Designing a nanobody against XisI

The target was XisI from Cyanophyceae: MERLEYYRECIQKLLMEYSQGKTIDGEIDIEIIFDTQRDRYLLVNLGWNEHRRIYNCILHLEIKNGQIWIQRNQTDIKIAEKLVEIGIPKQDIILGLQPVYVREDTGFGVA

The starting nanobody, numbered sequentially along its chain: DVQLQASGGGSVQAGGSLRLSCVASQNNIDGLAYGWYRQVPGSQRERVALINPRSTDYAGSVEGRFTISRDNAKNSIYLQMNNLKPEDSAVYYCRAMLLRDYWGQGTQVTVSS

This is the structural model for those sequences.
């Protein structure tokens, strides 16, 4: 399997597994937004909590220049560590939710 | 839910071979990667082999002696262990790596001098 094809499969399967059975209070669902042409992968909470509108991106991963970017993670899941465990090199994982000077100390890619 | 059944452990003399098997209960579950791990009492589990659609990877202590393989038609992962040494004695666990981790129950390997 080609490298970027494998990365796309990993991202999609991880996000799909997270989204399964996730209904908060019965009125909030997870919207799955996969753009494989631009390599943008989002999970968004959508719904209502009584009278409060819920619209919140909880996971945003993308592929840029052959690297997986973690742009947003509002879950307790350690996505970067999971990607390493399945065999993705640390240099191909960018913690986009951190400023560049922090990334230099993480052992992951800097971009 | 993914259930993993590990088997094939046993006792062998040094220099011998064993083949471990790990069968997944769900035909439609395709893990992102699979691994074999081992643990001796008092130590943490260590990964001895990893397989994903691009490659295999091995711990230095088993490289050249162990081979991980996958048979999708049988929902099975194998670990062929050749030229076994007493230090290979451990409980061996298979792992399916999705977002959640799924572990087999373990199978004992005992290598005598």
């Amino acid at each position: 399997m080609e490298r970027l094809e494998y990365y796309r499969e990993c991202i999609q399967k991880l996000l799909m597994e997270y989204s399964q059975g996730k209904t908060i209070d019965g009125e909030i669902d997870i919207e799955i937004i996969f753009d494989t042409q631009r390599d943008r992968y989002l999970l968004v909470n959508l719904g209502w909590n009584e009278h409060r509108r819920i619209y919140n991106c909880i996971l945003h991963l993308e592929i840029k220049n052959g690297q997986i970017w973690i742009q947003r993670n509002q879950t307790d899941i350690k996505i970067a560590e999971k990607l390493v465990e399945i065999g993705i090199p640390k240099q191909d994982i960018i913690l986009g939710l951190q400023p560049v000077y922090v990334r230099e100390d993480t052992g992951f890619g800097v971009a | 839910d993914v259930q993993l059944q590990a088997s094939g452990g046993g006792s062998v003399q040094a220099g011998g071979s064993l083949r471990l098997s790990c069968v997944a209960s769900q035909n439609n579950i395709d893990g992102l990667a699979y691994g074999w791990y081992r643990q001796v009492p008092g130590s943490q589990r260590e990964r001895v082999a990893l397989i994903n659609p691009r490659s295999t990877d091995y711990a230095g202590s088993v490289e050249g002696r162990f081979t991980i393989s996958r048979d999708n038609a049988k929902n099975s992962i194998y670990l062929q262990m050749n030229n076994l040494k007493p230090e290979d004695s451990a409980v061996y666990y298979c792992r399916a790596m999705l977002l959640r981790d799924y572990w087999g129950q373990g199978t004992q390997v005992t290598v005598s001098s």

All structures and outcomes described here were predicted by computation, not measured.

1. The first candidate combined R54→M, R95→K and L99→Y. In the starting nanobody, our initial reference, R54 (CDR2) lay against target R3 and Y6 and hydrogen-bonded to M1's backbone. In CDR3, R95 formed a salt bridge with target E85, and L99 nestled among target L14, E17, Y18 and I77. The candidate ranked lower. The salt bridge and most packing survived, but backbone hydrogen bonds to target M1 and E17 were rearranged or lost, perhaps because bulky tyrosine displaced CDR3.

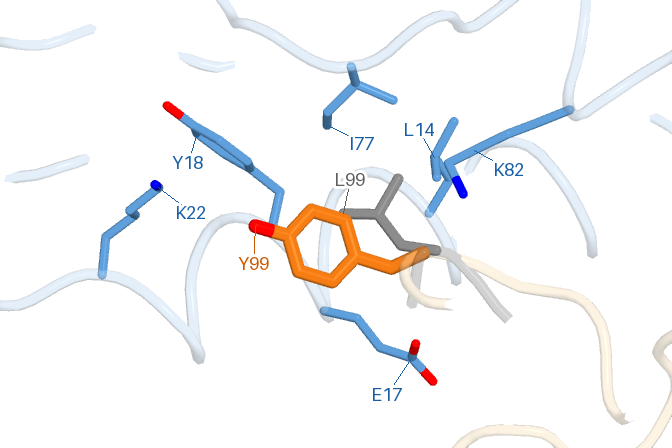
L99→Y beside target L14, E17, Y18 and I77, with the old side chain gray, the new one orange and target residues blue. Only one of the repeated predictions is pictured each time, with dashes for its possible hydrogen bonds; the description keeps to bonds found in a majority of the models.

2. Next came L32→I, L99→G and R100→P. Binder L32 (CDR1) rested on target C10, K13, L14 and I86, while L99 and R100 both made backbone hydrogen bonds to target E17. The calculation strongly disfavored this candidate. No reliable pose emerged. Glycine removes a hydrophobic side chain and proline a backbone hydrogen-bond donor, so either could have contributed.

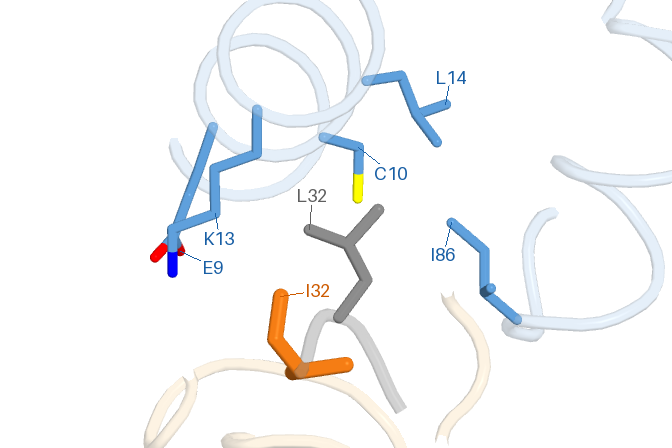
L32→I laid onto the reference pose, near target C10, K13, L14 and I86.

3. This candidate carried I29→S, S55→G and D101→S. Of the original residues, only D101 (CDR3) had a steady contact, a salt bridge to target K82, though it also sat near the like-charged E85. The set was predicted to be harmless. Binder S101 left the target alone, so losing an attraction may have been offset by losing a repulsion.

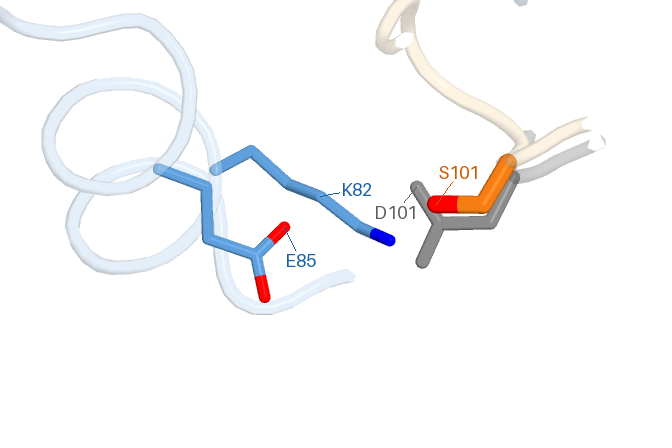
D101→S near target K82 and E85.

4. A33→R was paired with R54→E. Binder A33 (CDR1) touched target I86, and R54 lay along the target's N-terminal end. The pair ranked far lower. The complex could not be modelled with confidence. A long, charged arginine may not fit where alanine met a hydrophobic side chain, but the two effects could not be separated.

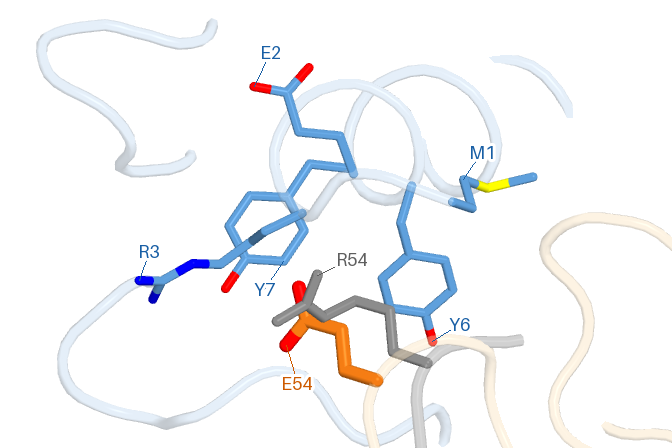
R54→E near target M1, R3 and Y6.

5. The substitutions here were D30→E and L50→Q. Binder D30 (CDR1) formed a salt bridge with target K13, while L50 (CDR2) grazed target E85, I86 and G87. In silico, the candidate underperformed badly. Binder E30 traded the salt bridge for a backbone hydrogen bond, and Q50 bonded to the backbone of target E85 as framework residue R47 let go of it. Binder L32 and N52 also lost packing on target L14 and Y6, respectively, suggesting that the new polar contacts came at the expense of fit.

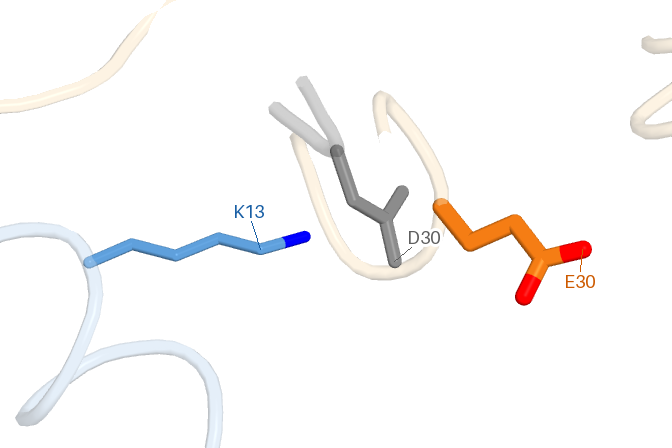
D30→E near target K13, with the old binder laid onto the new pose.

6. R54→P alone replaced the binder arginine that contacted target M1, R3 and Y6. It was expected to hurt greatly. No dependable pose was found. Proline restricts the backbone and cannot donate a hydrogen bond, so it probably distorted CDR2.

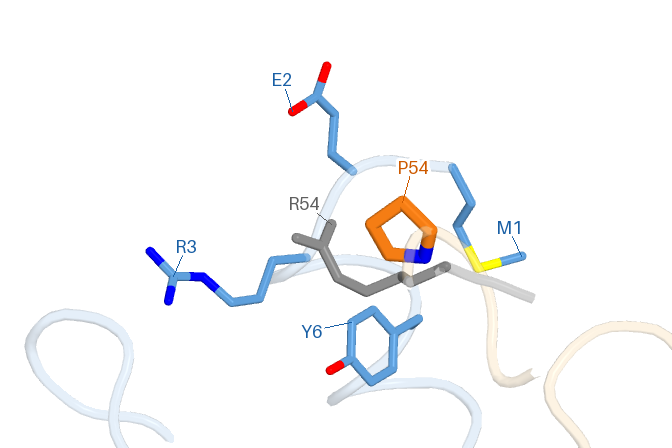
R54→P near target M1, R3 and Y6.

7. N28→L, R100→G and D101→S came together. Binder N28 had no steady partner, R100 made a backbone hydrogen bond to target E17, and D101 paired with target K82. This combination was predicted to be very harmful. G100 kept its bond, but S101 only brushed target K82, and binder L98 lost its backbone bond to that lysine. Since candidate 3 tolerated similar losses, suspicion fell on the exposed leucine or a glycine-loosened CDR3.

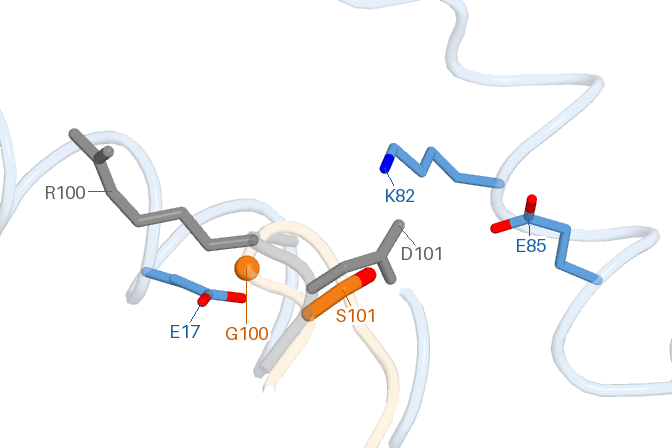
R100→G and D101→S near target E17, K82 and E85.

8. L98→A shortened a CDR3 residue that leaned on target E17 and hydrogen-bonded through its backbone to target K82. The candidate ranked higher and became the reference. Alanine kept the hydrogen bond and gave up the packing, while binder M97 settled against target E85. A greasy leucine may have been a poor neighbor for glutamate, and trimming it may have let the loop sit better.

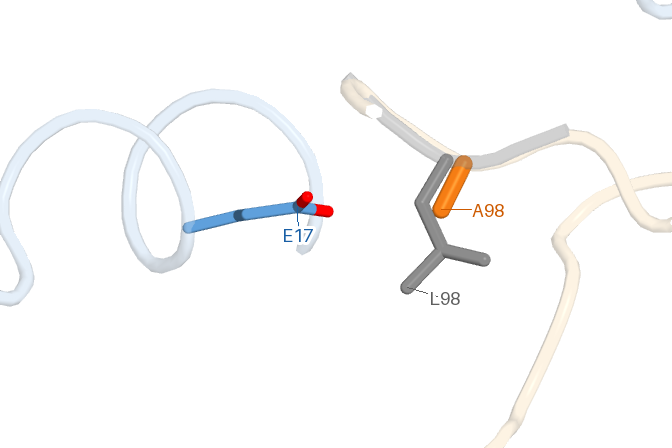
L98→A beside target E17.

9. L99→Y and R100→E altered the binder leucine among target L14, Y18 and I77 and the arginine bonded to target E17. The result ranked far below the reference. Its pose was too uncertain to interpret. Tyrosine might have crowded the leucine's site, and glutamate might have repelled target E17.

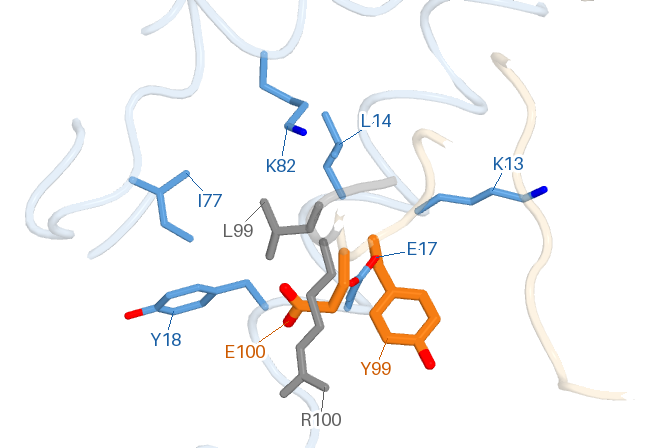
L99→Y and R100→E laid onto the reference pose, near target L14, E17, Y18 and I77.

10. D30→Y and R54→D replaced the binder's partner for target K13 and its arginine against target R3 and Y6. The calculation was essentially indifferent. Y30 made only glancing contact with K13, while D54 left Y6 but formed a salt bridge with R3. Gains and losses may have cancelled, and an acid at binder position 54 was evidently tolerable in this setting.

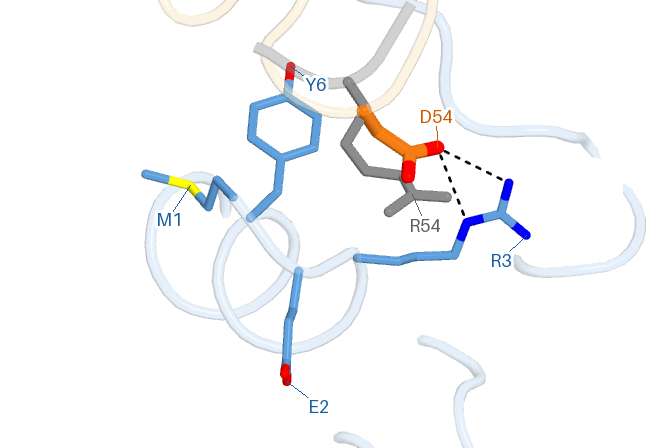
R54→D near target R3 and Y6.

11. L32→T and L99→I changed the two binder leucines that shared target L14. The pair was heavily disfavored. I99 retained the leucine's packing partners, whereas T32 merely skimmed target K13, losing the other packing and a backbone hydrogen bond to target Y6. The small, polar threonine was therefore the likelier cause.

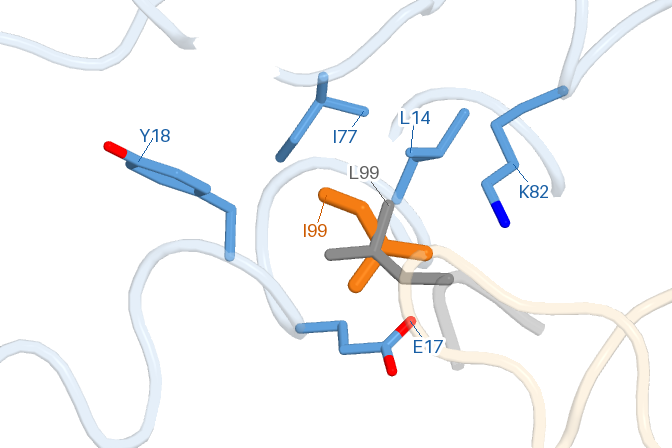
L99→I among target L14, E17, Y18 and I77.

12. L50→I, P53→T and R54→E all fell in CDR2. Binder L50 lay lightly against target E85 to G87, P53 rested on target M1 and Y6, and R54 on R3 and Y6. Together they were expected to hurt severely. No trustworthy pose remained to show why, though removing proline could have changed the loop's shape.

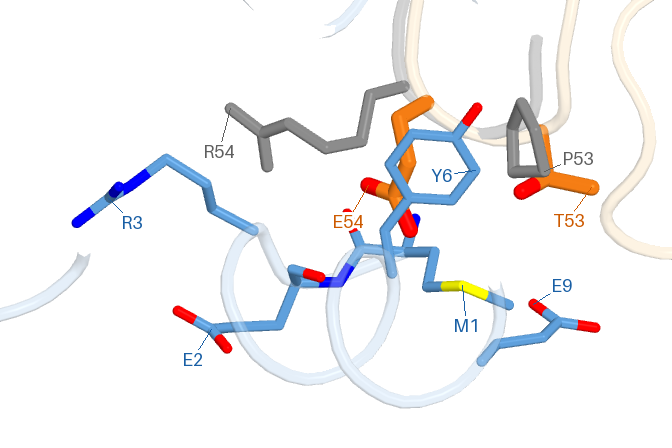
P53→T and R54→E laid onto the reference pose, near target M1, R3 and Y6.

13. L32→I returned, now with D101→E. Binder L32 covered target C10, K13, L14 and I86, and D101 paired with target K82. This candidate underperformed in silico. I32 kept the packing but lost the backbone hydrogen bond to target Y6. E101 lost the salt bridge yet stayed near target E85, plausibly leaving repulsion without compensation, and binder A98 lost its bond to K82.

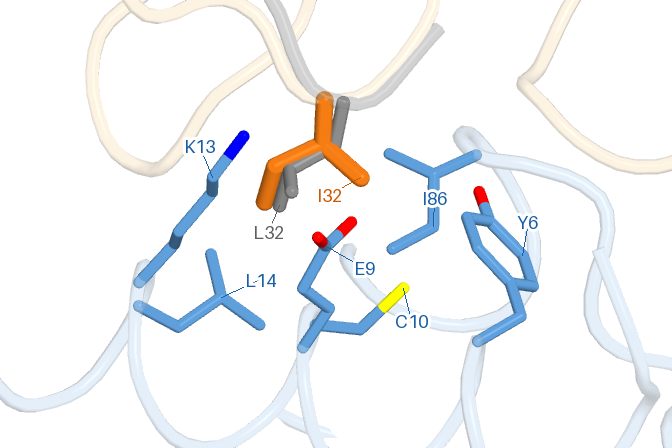
L32→I near target Y6, C10, K13, L14 and I86.

14. I29→N and R54→L were combined with D101→S. Binder I29 had no steady contact, R54 met target M1, R3 and Y6, and D101 sat between target K82 and E85. The set was predicted to be helpful, and all three substitutions were carried forward. L54 still lay against R3 and Y6, N29 grazed target K13, and S101 made no lasting contact. Several interactions disappeared, including binder D30's salt bridge, so the gain may have come from removing like charges near target R3 and E85.

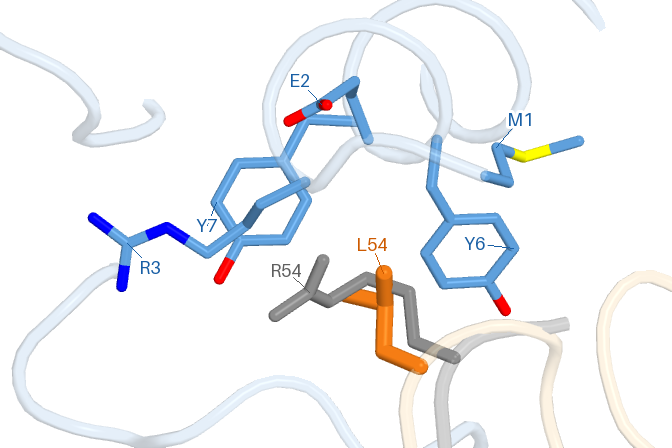
R54→L near target R3 and Y6.

15. P53→G removed the CDR2 ring that rested on target M1 and Y6. The candidate ranked much lower. Glycine held no steady contact, and the binder shifted on the target. Proline probably supplied both a packing surface and a rigid turn.

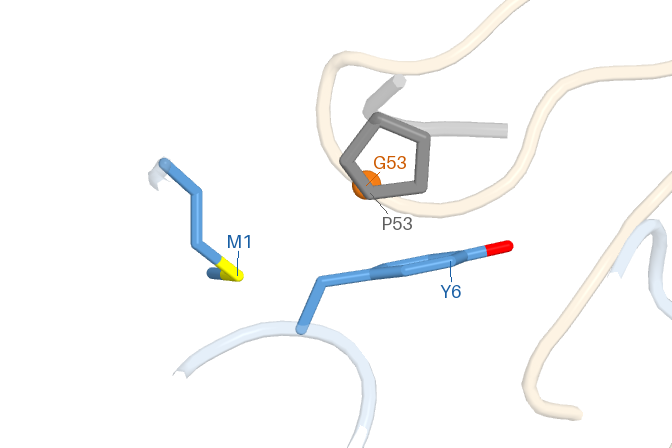
P53→G near target M1 and Y6.

16. G31→F and L54→I changed a CDR1 glycine with no steady contact and the leucine against target R3 and Y6. The calculation favored the pair, making it the new reference. I54 kept the same partners and F31 found no consistent one, so the contacts did not explain the gain.

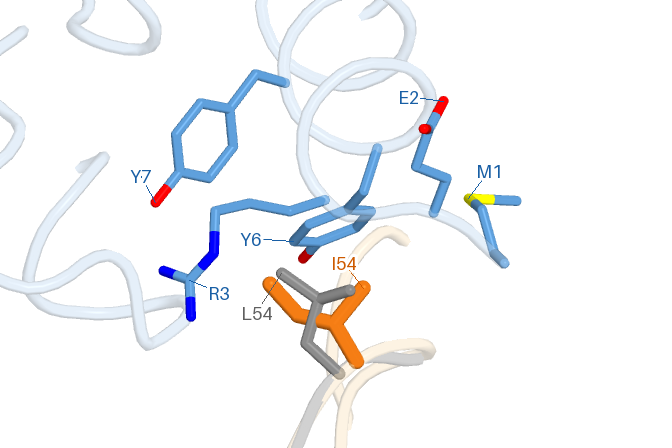
L54→I near target R3 and Y6.

17. L50→I altered a binder leucine that by then lay against target I86. It was predicted to be neutral, and the reference stayed. I50 only brushed target E85, I86 and G87, and binder R47 lost its hydrogen bond to E85's backbone. These contacts apparently contributed little.

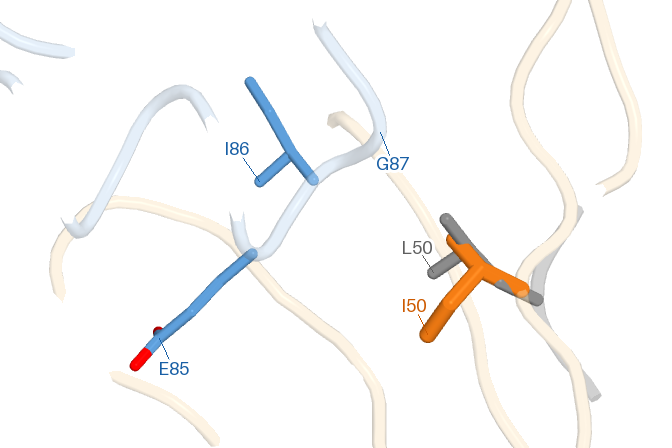
L50→I near target E85, I86 and G87.

Candidate 16 was the best overall, carrying I29→N, G31→F, R54→I, L98→A and D101→S. It ranked far above the start, with a confidently predicted interface.

Its sequence was: DVQLQASGGGSVQAGGSLRLSCVASQNNNDFLAYGWYRQVPGSQRERVALINPISTDYAGSVEGRFTISRDNAKNSIYLQMNNLKPEDSAVYYCRAMALRSYWGQGTQVTVSS

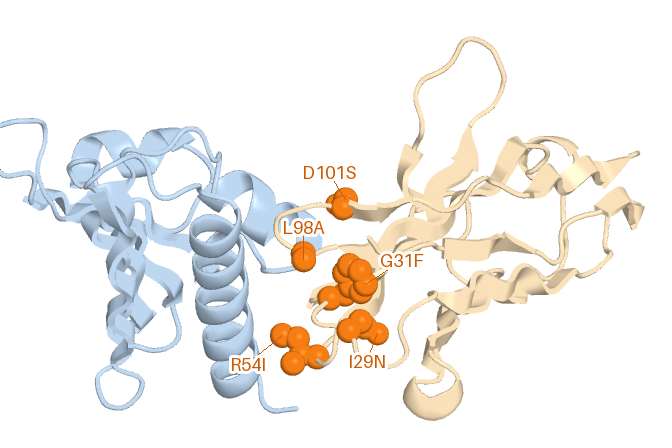
The final complex, with the target pale blue, the binder pale orange and side chains that differ from the start as orange spheres.

Overall, the predictions favored hydrophobic side chains against the target's helices. Binder L32 covered target C10, K13, L14 and I86, and L99 sat among target L14, E17, Y18 and I77. Every candidate replacing either leucine ranked lower, though always with other substitutions. At the target's N-terminal end, the calculation favored proline at binder position 53 against M1 and Y6, and the best designs had leucine or isoleucine at 54 against R3 and Y6.

In CDR3, the predictions favored small alanine at 98, with backbone hydrogen bonds from positions 98 to 100 reaching target K82 and E17. Binder R95 paired with target E85 and D30 with target K13 in the final model, whereas D101's salt bridge was dispensable.

The clearest substitutions to avoid were glycine at binder position 53 and proline at 54, each predicted to be very harmful alone. Combined substitutions gave weaker warnings against threonine at 32, arginine at 33, tyrosine or glycine at 99, and replacing R100.